Substitutions in a nanobody directed at the UPF0102 protein AAur_2443

The target, UPF0102 protein AAur_2443, has the sequence: MVVMRAKDLLGRSGEALAADFLENQGMRIVDRNWRCPDGEIDIVAIDGDTLVVAEVKTRKSLDYGHPFEAVDAAKLARLHRLSSSWCRQHQLNAPRRRIDVVSVIDNGVVEPQLEHLRGVC

The starting nanobody has the sequence: QVQLVETGGGLVQPGGSLRLSCAASGFIFSRHSMGWARQVPGKGLEWVSYIFRNGEILYQDSVKGRFTISRDNAKSTVYLQMNSLKPEDTAVYYCATLQLDSSGYRARFSWGQGTQVTVSS

Computed backbone of the complex, before any changes:
Amino acid sequence: MVVMRAKDLLGRSGEALAADFLENQGMRIVDRNWRCPDGEIDIVAIDGDTLVVAEVKTRKSLDYGHPFEAVDAAKLARLHRLSSSWCRQHQLNAPRRRIDVVSVIDNGVVEPQLEHLRGVC
Amino acid sequence: QVQLVETGGGLVQPGGSLRLSCAASGFIFSRHSMGWARQVPGKGLEWVSYIFRNGEILYQDSVKGRFTISRDNAKSTVYLQMNSLKPEDTAVYYCATLQLDSSGYRARFSWGQGTQVTVSS
């Protein structure tokens, strides 16, 4: 069995790999690494009629199956506010909005895997 | 069902060139990113280059300027042009693509069988 580490090329490009993963699911990536004075958004995508703000996180595989704890209420409120700022700057009307998390799983001995948690809020 | 078949490997002197091809089937090629990784003798796998479905390209620092990844969606084929080859480029080269699993919430890479490249005087 061939053991592979993802830390070289694709591990350092985890957001690009996450964007690729979301596109494989049928979403359209409309922005990446967007920054404003109030914060940053890793990925902005369109999924049908829904604007998706996706947060990309690296985590270890040993925690598979647990609820992802990225849903701090204060953080979620900030991401919603950032999505509104993004929409205003880009003159996009997006009445349906969602926050997603993409985990890039790096267990050090297996090729990188990705997990998508839709609508954490 | 996903099949990736690498060809174009061989024995070449330092400074020489080779062009690897990977013929893909069993999925909609134009909707998937493609990559090349190599298994260096006595070491694990490492990524060499990756071409995203949107045309973005990544190269490992050690091959930048010498290797060129490209794809032909009409032929469902990804290529790796390798110029100025060095003994350290000796490896089995694998083609890879990211595939969603049946759940649609996870993805992992599918791999070809590999082609041997040997750079030796």

The site spans a target helix carrying L17, D20, F21 and N24, a strand from Q113 to R118, and the N-terminal segment. The nanobody's CDR1 and CDR2 face the helix, CDR3 runs between helix and strand, and framework residues meet the N-terminus. Numbering is sequential along each chain rather than by an antibody scheme. All structures and binding effects here, however plausible, are computed predictions, not measurements.

Each design is made from and compared with the best so far, called the working design. Substitutions always refer to the nanobody.

1. Y105D ranks worse. In CDR3, Y105 lies against target R118 and forms a main-chain hydrogen bond with target H116. Aspartate could in principle pair with arginine, but the variant has no reliable binding position, which suggests that side-chain surface matters more here than charge.

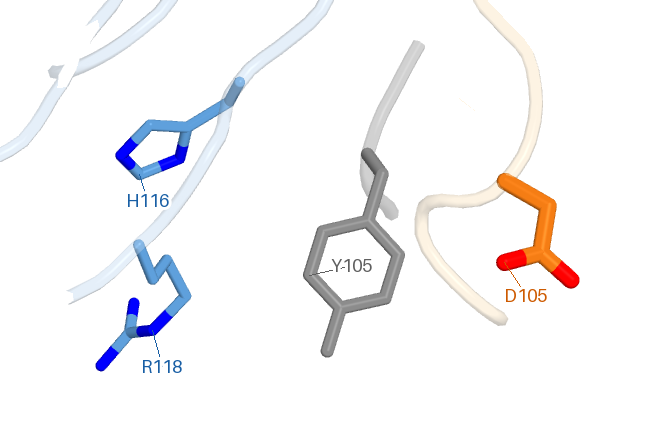
Y105D overlaid on the earlier pose near target H116 and R118, with the old side chain gray, the new one orange and target residues blue. Here and below, any dashes link polar atoms that lie close in one sampled model; the text follows the consensus of the predictions, so the two can differ.

2. R106V is predicted to weaken binding. This CDR3 arginine rests against target E115 and forms a salt bridge with it. Valine is short and uncharged, so it cannot keep that pairing, and the model no longer places the nanobody with confidence.

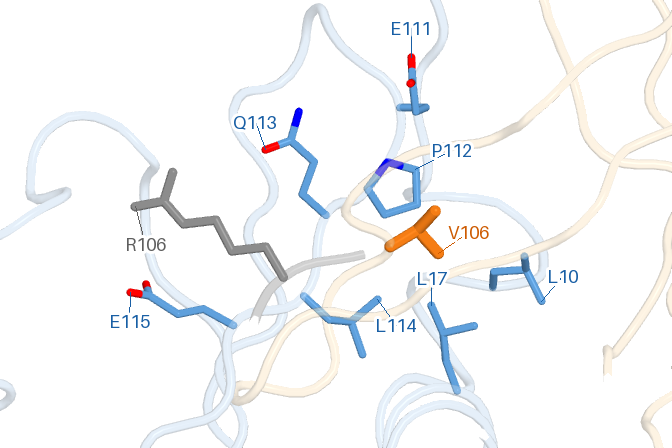
R106V overlaid on the earlier pose, near target Q113, L114 and E115.

3. H32N+Y50L is less likely to bind, by the model. H32 in CDR1 only grazes target N24, while Y50 in CDR2 leans on target L10. No dependable complex emerges. Losing the broad ring at 50 is a plausible cause, but the substitutions cannot be separated.

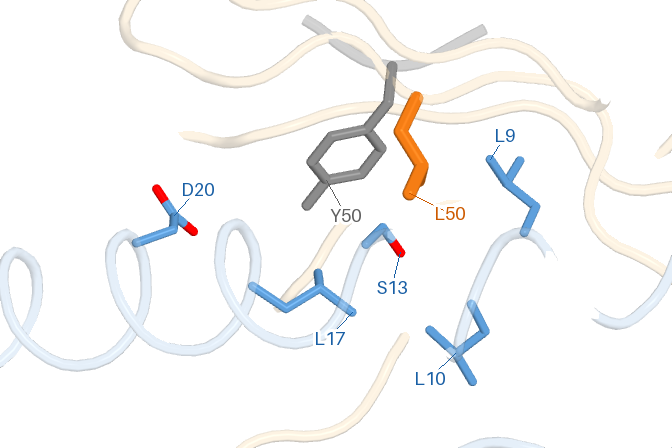
Y50L among target L9, L10, S13 and L17.

4. With S33Y+R106W, computed binding goes down. Large aromatics replace CDR1's S33, which hydrogen-bonds to target D20, and the arginine paired with target E115. The binding position becomes uncertain, perhaps through crowding, loss of polar contacts, or both.

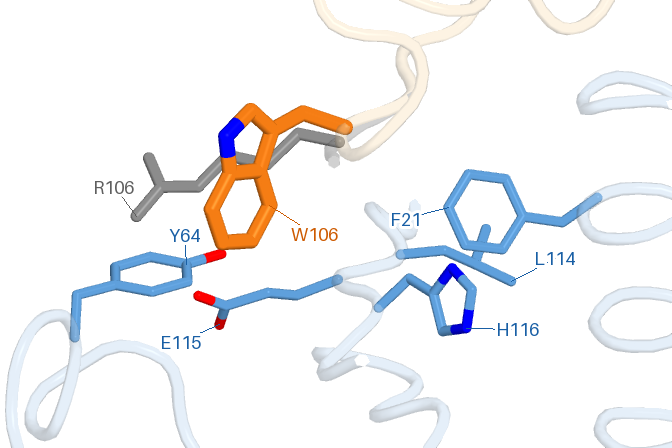
R106W overlaid on the earlier pose, near target F21, L114 and E115.

5. R31K+G104Q ranks better. In CDR1, lysine brushes target N24 as arginine did. In CDR3, position 104 goes from skimming target Q25 to hydrogen-bonding with it through the main chain, while the nanobody's F52 loses contact with target D20. The new bond may steady the loop, though neither substitution is tested alone. Both enter the working design.

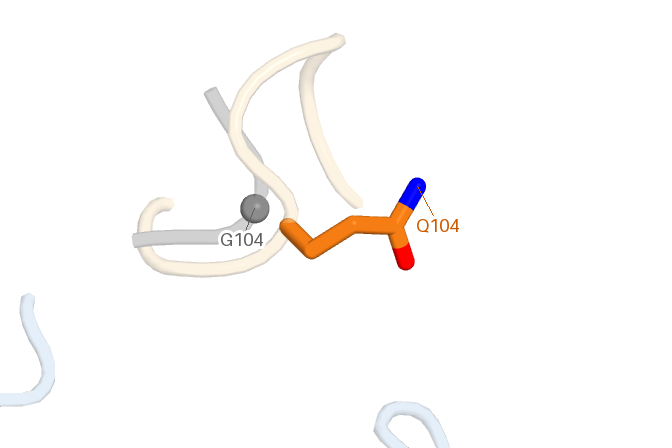
G104Q, with no target residue close enough to be drawn.

6. Y50F is expected to hurt. Without its hydroxyl, the ring contacts target L17 instead of L10. Elsewhere, the nanobody's K43 gains target V3 and its F109 loses target E111. The hydroxyl has no identified bond to the target, so the contacts do not clearly explain the decline.

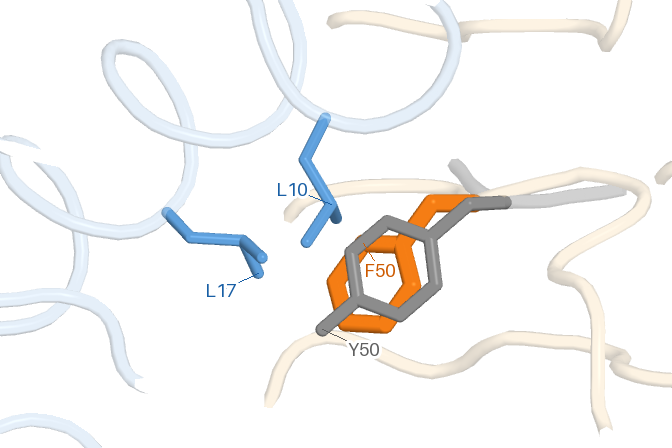
Y50F beside target L10 and L17.

7. H32K+R106Y ranks far worse. Lysine adds charge at the fringe near target N24, and tyrosine removes the charge that pairs with target E115. The model finds no convincing arrangement. This fits the earlier replacements of R106, although H32K may contribute.

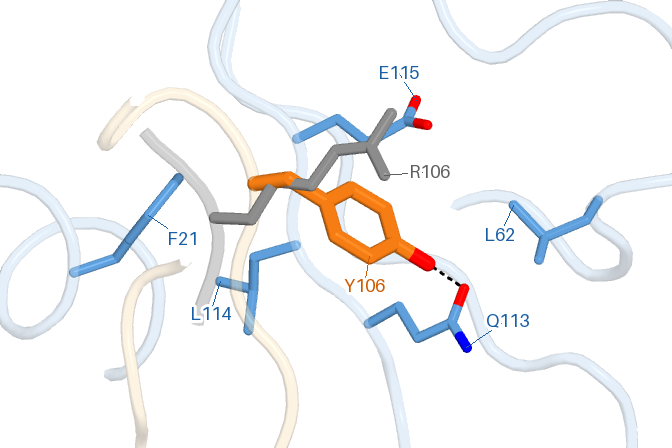
R106Y near target F21, L114 and E115.

8. L98T is predicted to weaken binding greatly. L98 in CDR3 sits against target L114, a leucine-to-leucine contact that shields both from water. Threonine is shorter and polar, and with it the pose becomes unreliable. This lone substitution points to a need for hydrophobic bulk here.

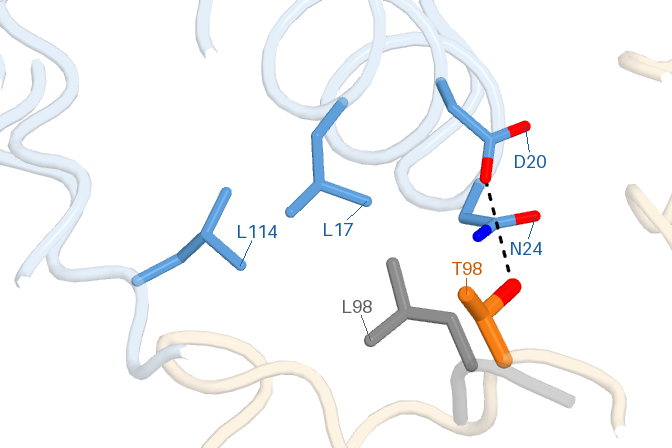
L98T amid target L17, D20, N24 and L114.

9. R53Q+Y105D makes computed binding go down sharply. R53 in CDR2 lies along target D20 and E23, with a salt bridge to E23 and a hydrogen bond to N24. Glutamine gives up the charge, and aspartate again removes the ring beside target R118. No trustworthy pose remains, but Y105D was already unfavorable alone, so the cost of R53Q is unclear.

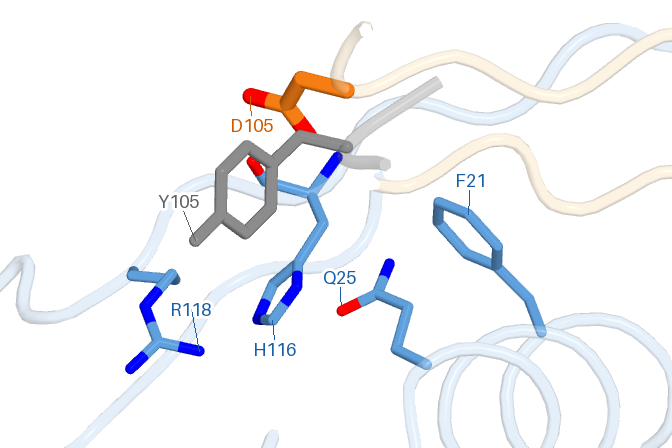
Y105D overlaid on the earlier pose, near target F21, Q25, H116 and R118.

10. D101G+Y105L is more likely to bind, by the model. Position 101 in CDR3 has no steady target contact before or after. L105 keeps the main-chain bond to target H116 and the contact with R118, and now also nestles against H116; framework W111 gains target E111. Leucine may fit the strand more snugly, or glycine may relax the loop. Both are carried forward.

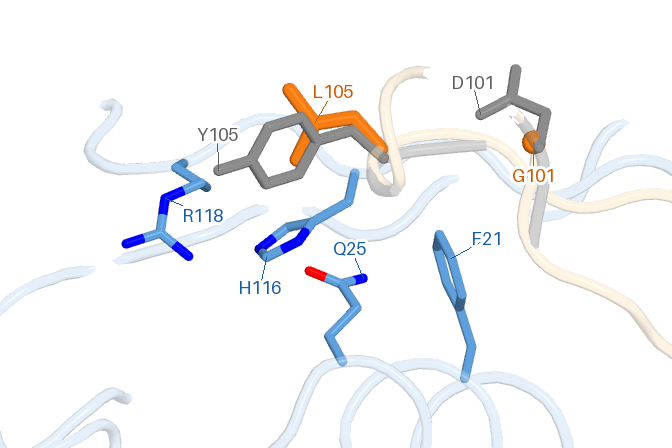
D101G+Y105L, with target F21, Q25, H116 and R118.

11. N54G+A107G ranks worse. CDR2 position 54 loses its faint contact with target R32. In CDR3, G107 keeps the main-chain bond to target L114 but lacks the methyl group that touched target F21, and the nanobody's L58 gains target S13. The missing methyl may matter, as may the flexibility of the added glycines.

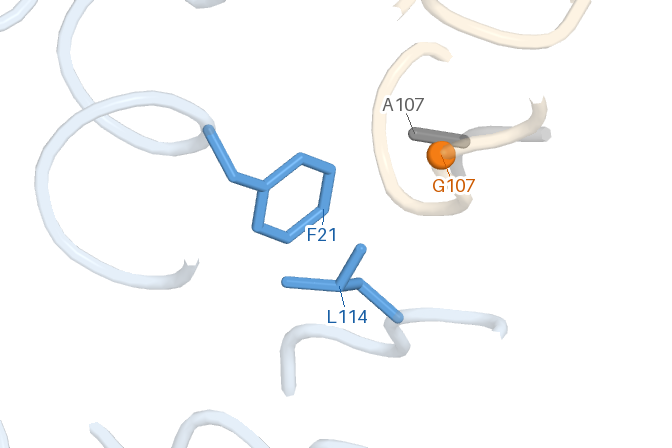
A107G beside target F21 and L114.

12. S33Y+F109Y is expected to hurt considerably. S33 loses the small side chain that bonds to target D20, and F109 in CDR3 acquires a hydroxyl where it meets target L17, E111 and P112. The complex cannot be modelled with confidence. Either crowding at 33 or polarity in a largely hydrophobic spot could be responsible.

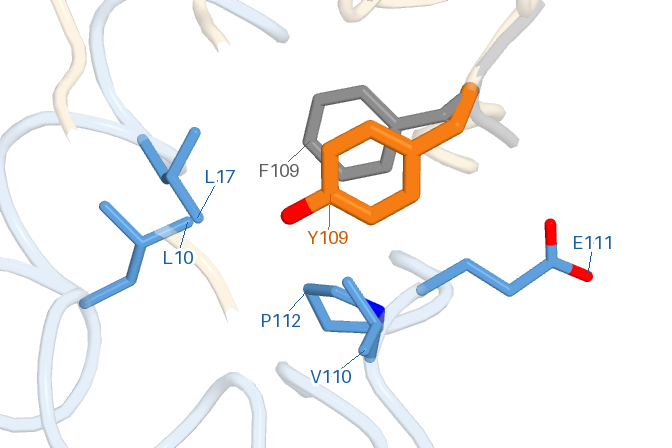
F109Y overlaid on the earlier pose, near target L17, E111 and P112.

13. R53G+A107S is much less likely to bind, by the model. Glycine removes the side chain at 53, which in the working design hydrogen-bonds to target N24, and serine puts a hydroxyl where alanine meets target F21. Placement is again uncertain. Serine may suit that aromatic surface poorly, but its effect is not isolated.

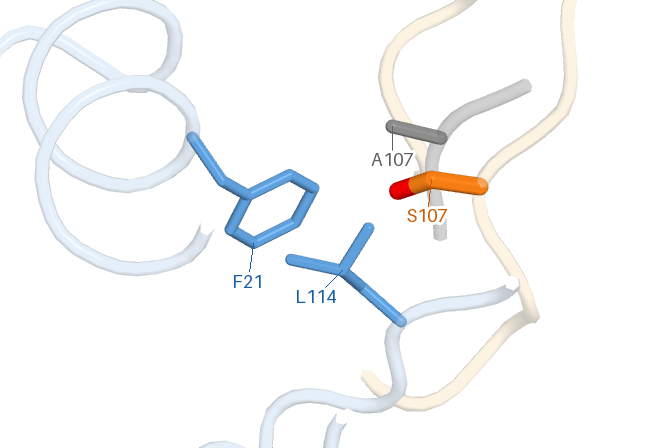
A107S beside target F21 and L114.

14. R108E ranks far worse. This CDR3 arginine lies against target Q113 and hydrogen-bonds to it; in the starting design it paired with target E111. Glutamate leaves no credible pose, probably because it cannot donate that hydrogen bond and brings negative charge near E111.

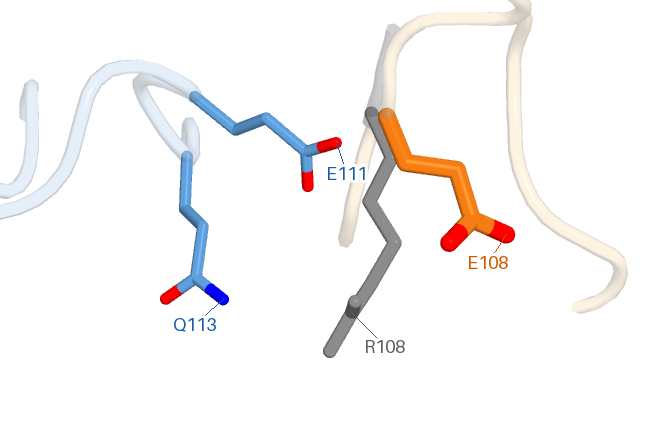
R108E near target E111 and Q113.

15. R53L is predicted to strengthen binding. Arginine's hydrogen bond to target N24 gives way to leucine lying against target D20 and E23, with a main-chain hydrogen bond to D20. The nanobody also gains main-chain bonds from K31 to target N24 and from L45 to target R5. Leucine seems to cover the carbon portions of the acidic side chains and let the loop settle against the helix. It joins the working design.

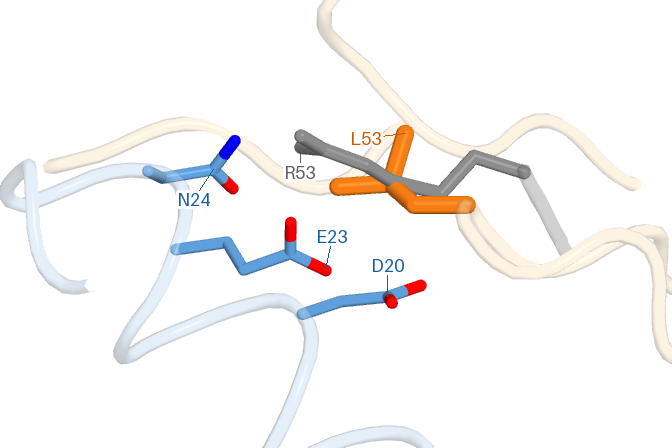
R53L beside target D20, E23 and N24.

16. With R106W, computed binding goes down. The salt bridge to target E115 disappears, and tryptophan only skims target F21, L114 and E115. The nanobody's W47 gains contacts with target L10 and V110, while its L45 loses the bond to target R5. Bulk apparently cannot stand in for the charge at 106.

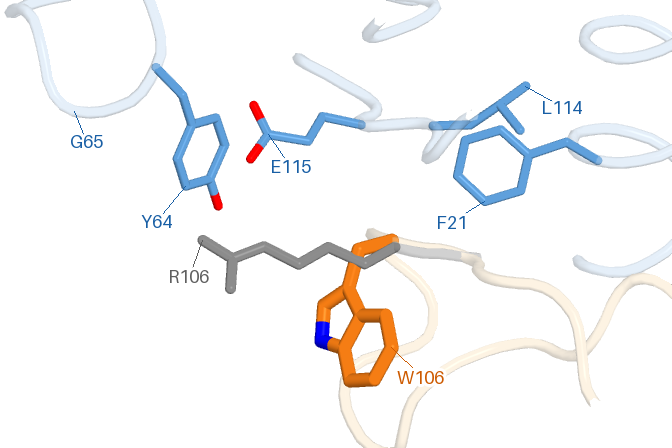
R106W near target F21, Y64, L114 and E115.

17. Y59E+L105Y ranks worse. Position 59 in CDR2 trades a marginal contact with target R12 for one with L9. The restored Y105 keeps leucine's contacts with target H116 and R118, but the bond between the nanobody's L45 and target R5 is lost. The local contacts do not reveal which substitution is responsible.

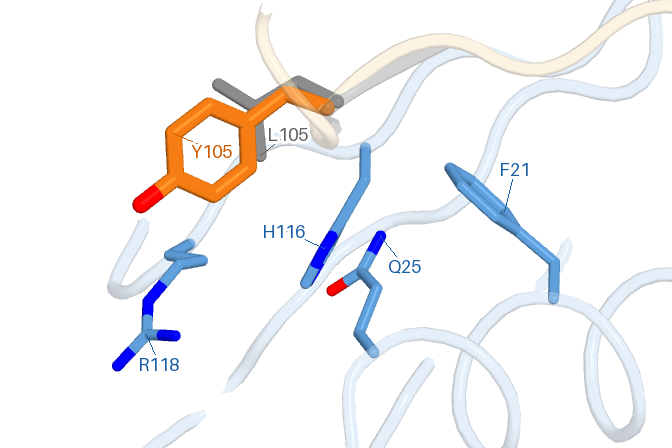
L105Y near target F21, Q25, H116 and R118.

18. E56N+L100R is predicted to weaken binding substantially. Asparagine cannot keep the salt bridge between CDR2's E56 and target R32, and arginine brings a charge where CDR3's L100 covers target F21, N24 and Q25. The model settles on no firm pose, and either change could account for that.

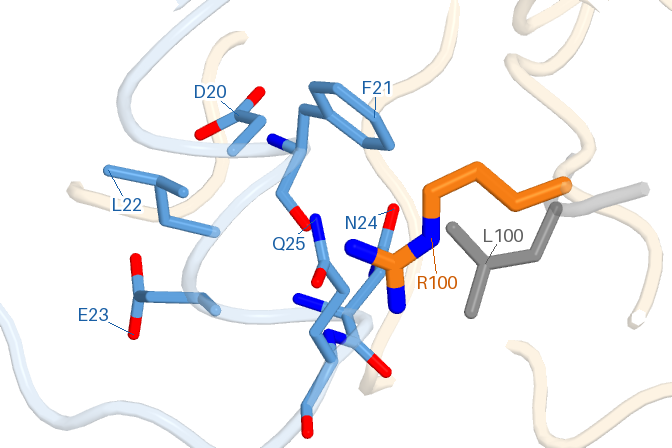
L100R overlaid on the earlier pose, near target F21, N24 and Q25.

The best design overall is design 15, which carries R31K+R53L+D101G+G104Q+Y105L. It ranks far better than the start, and its interface is predicted with confidence. Its sequence is: QVQLVETGGGLVQPGGSLRLSCAASGFIFSKHSMGWARQVPGKGLEWVSYIFLNGEILYQDSVKGRFTISRDNAKSTVYLQMNSLKPEDTAVYYCATLQLGSSQLRARFSWGQGTQVTVSS

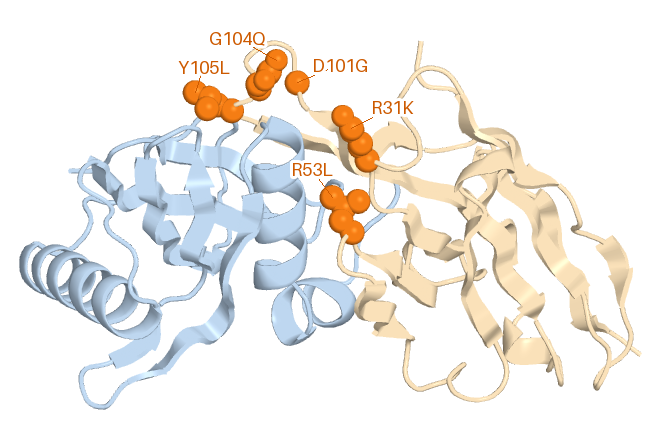
The whole final complex, with the target pale blue, the nanobody pale orange and the side chains that differ from the start as orange spheres.

Against this target, the predictions favor a hydrophobic center. The nanobody's L98, L100 and A107 cover target F21, with L98 also meeting L114, while Y50 and F52 cover target L17 and F109 meets P112. Main-chain bonds from 105 and 107 fasten CDR3 to the target strand, and framework L45 and W47 hold the N-terminal segment. Leucine is favored at 53 despite its acidic neighbors. It also appears to suit 105, although that evidence comes from paired substitutions.

Around this center, the predictions favor keeping specific polar partners: arginine at 106 for target E115 and at 108 near target E111 and Q113, and, less certainly, glutamate at 56 for target R32 and serine at 33 for target D20. The clearest changes to avoid are a smaller polar residue at 98, an acid at 105 or 108, an uncharged residue at 106, and loss of the hydroxyl at 50. Bulk at 33, charge at 100, a hydroxyl at 109, and glycine or serine at 107 also look unfavorable, but each is seen only alongside another substitution.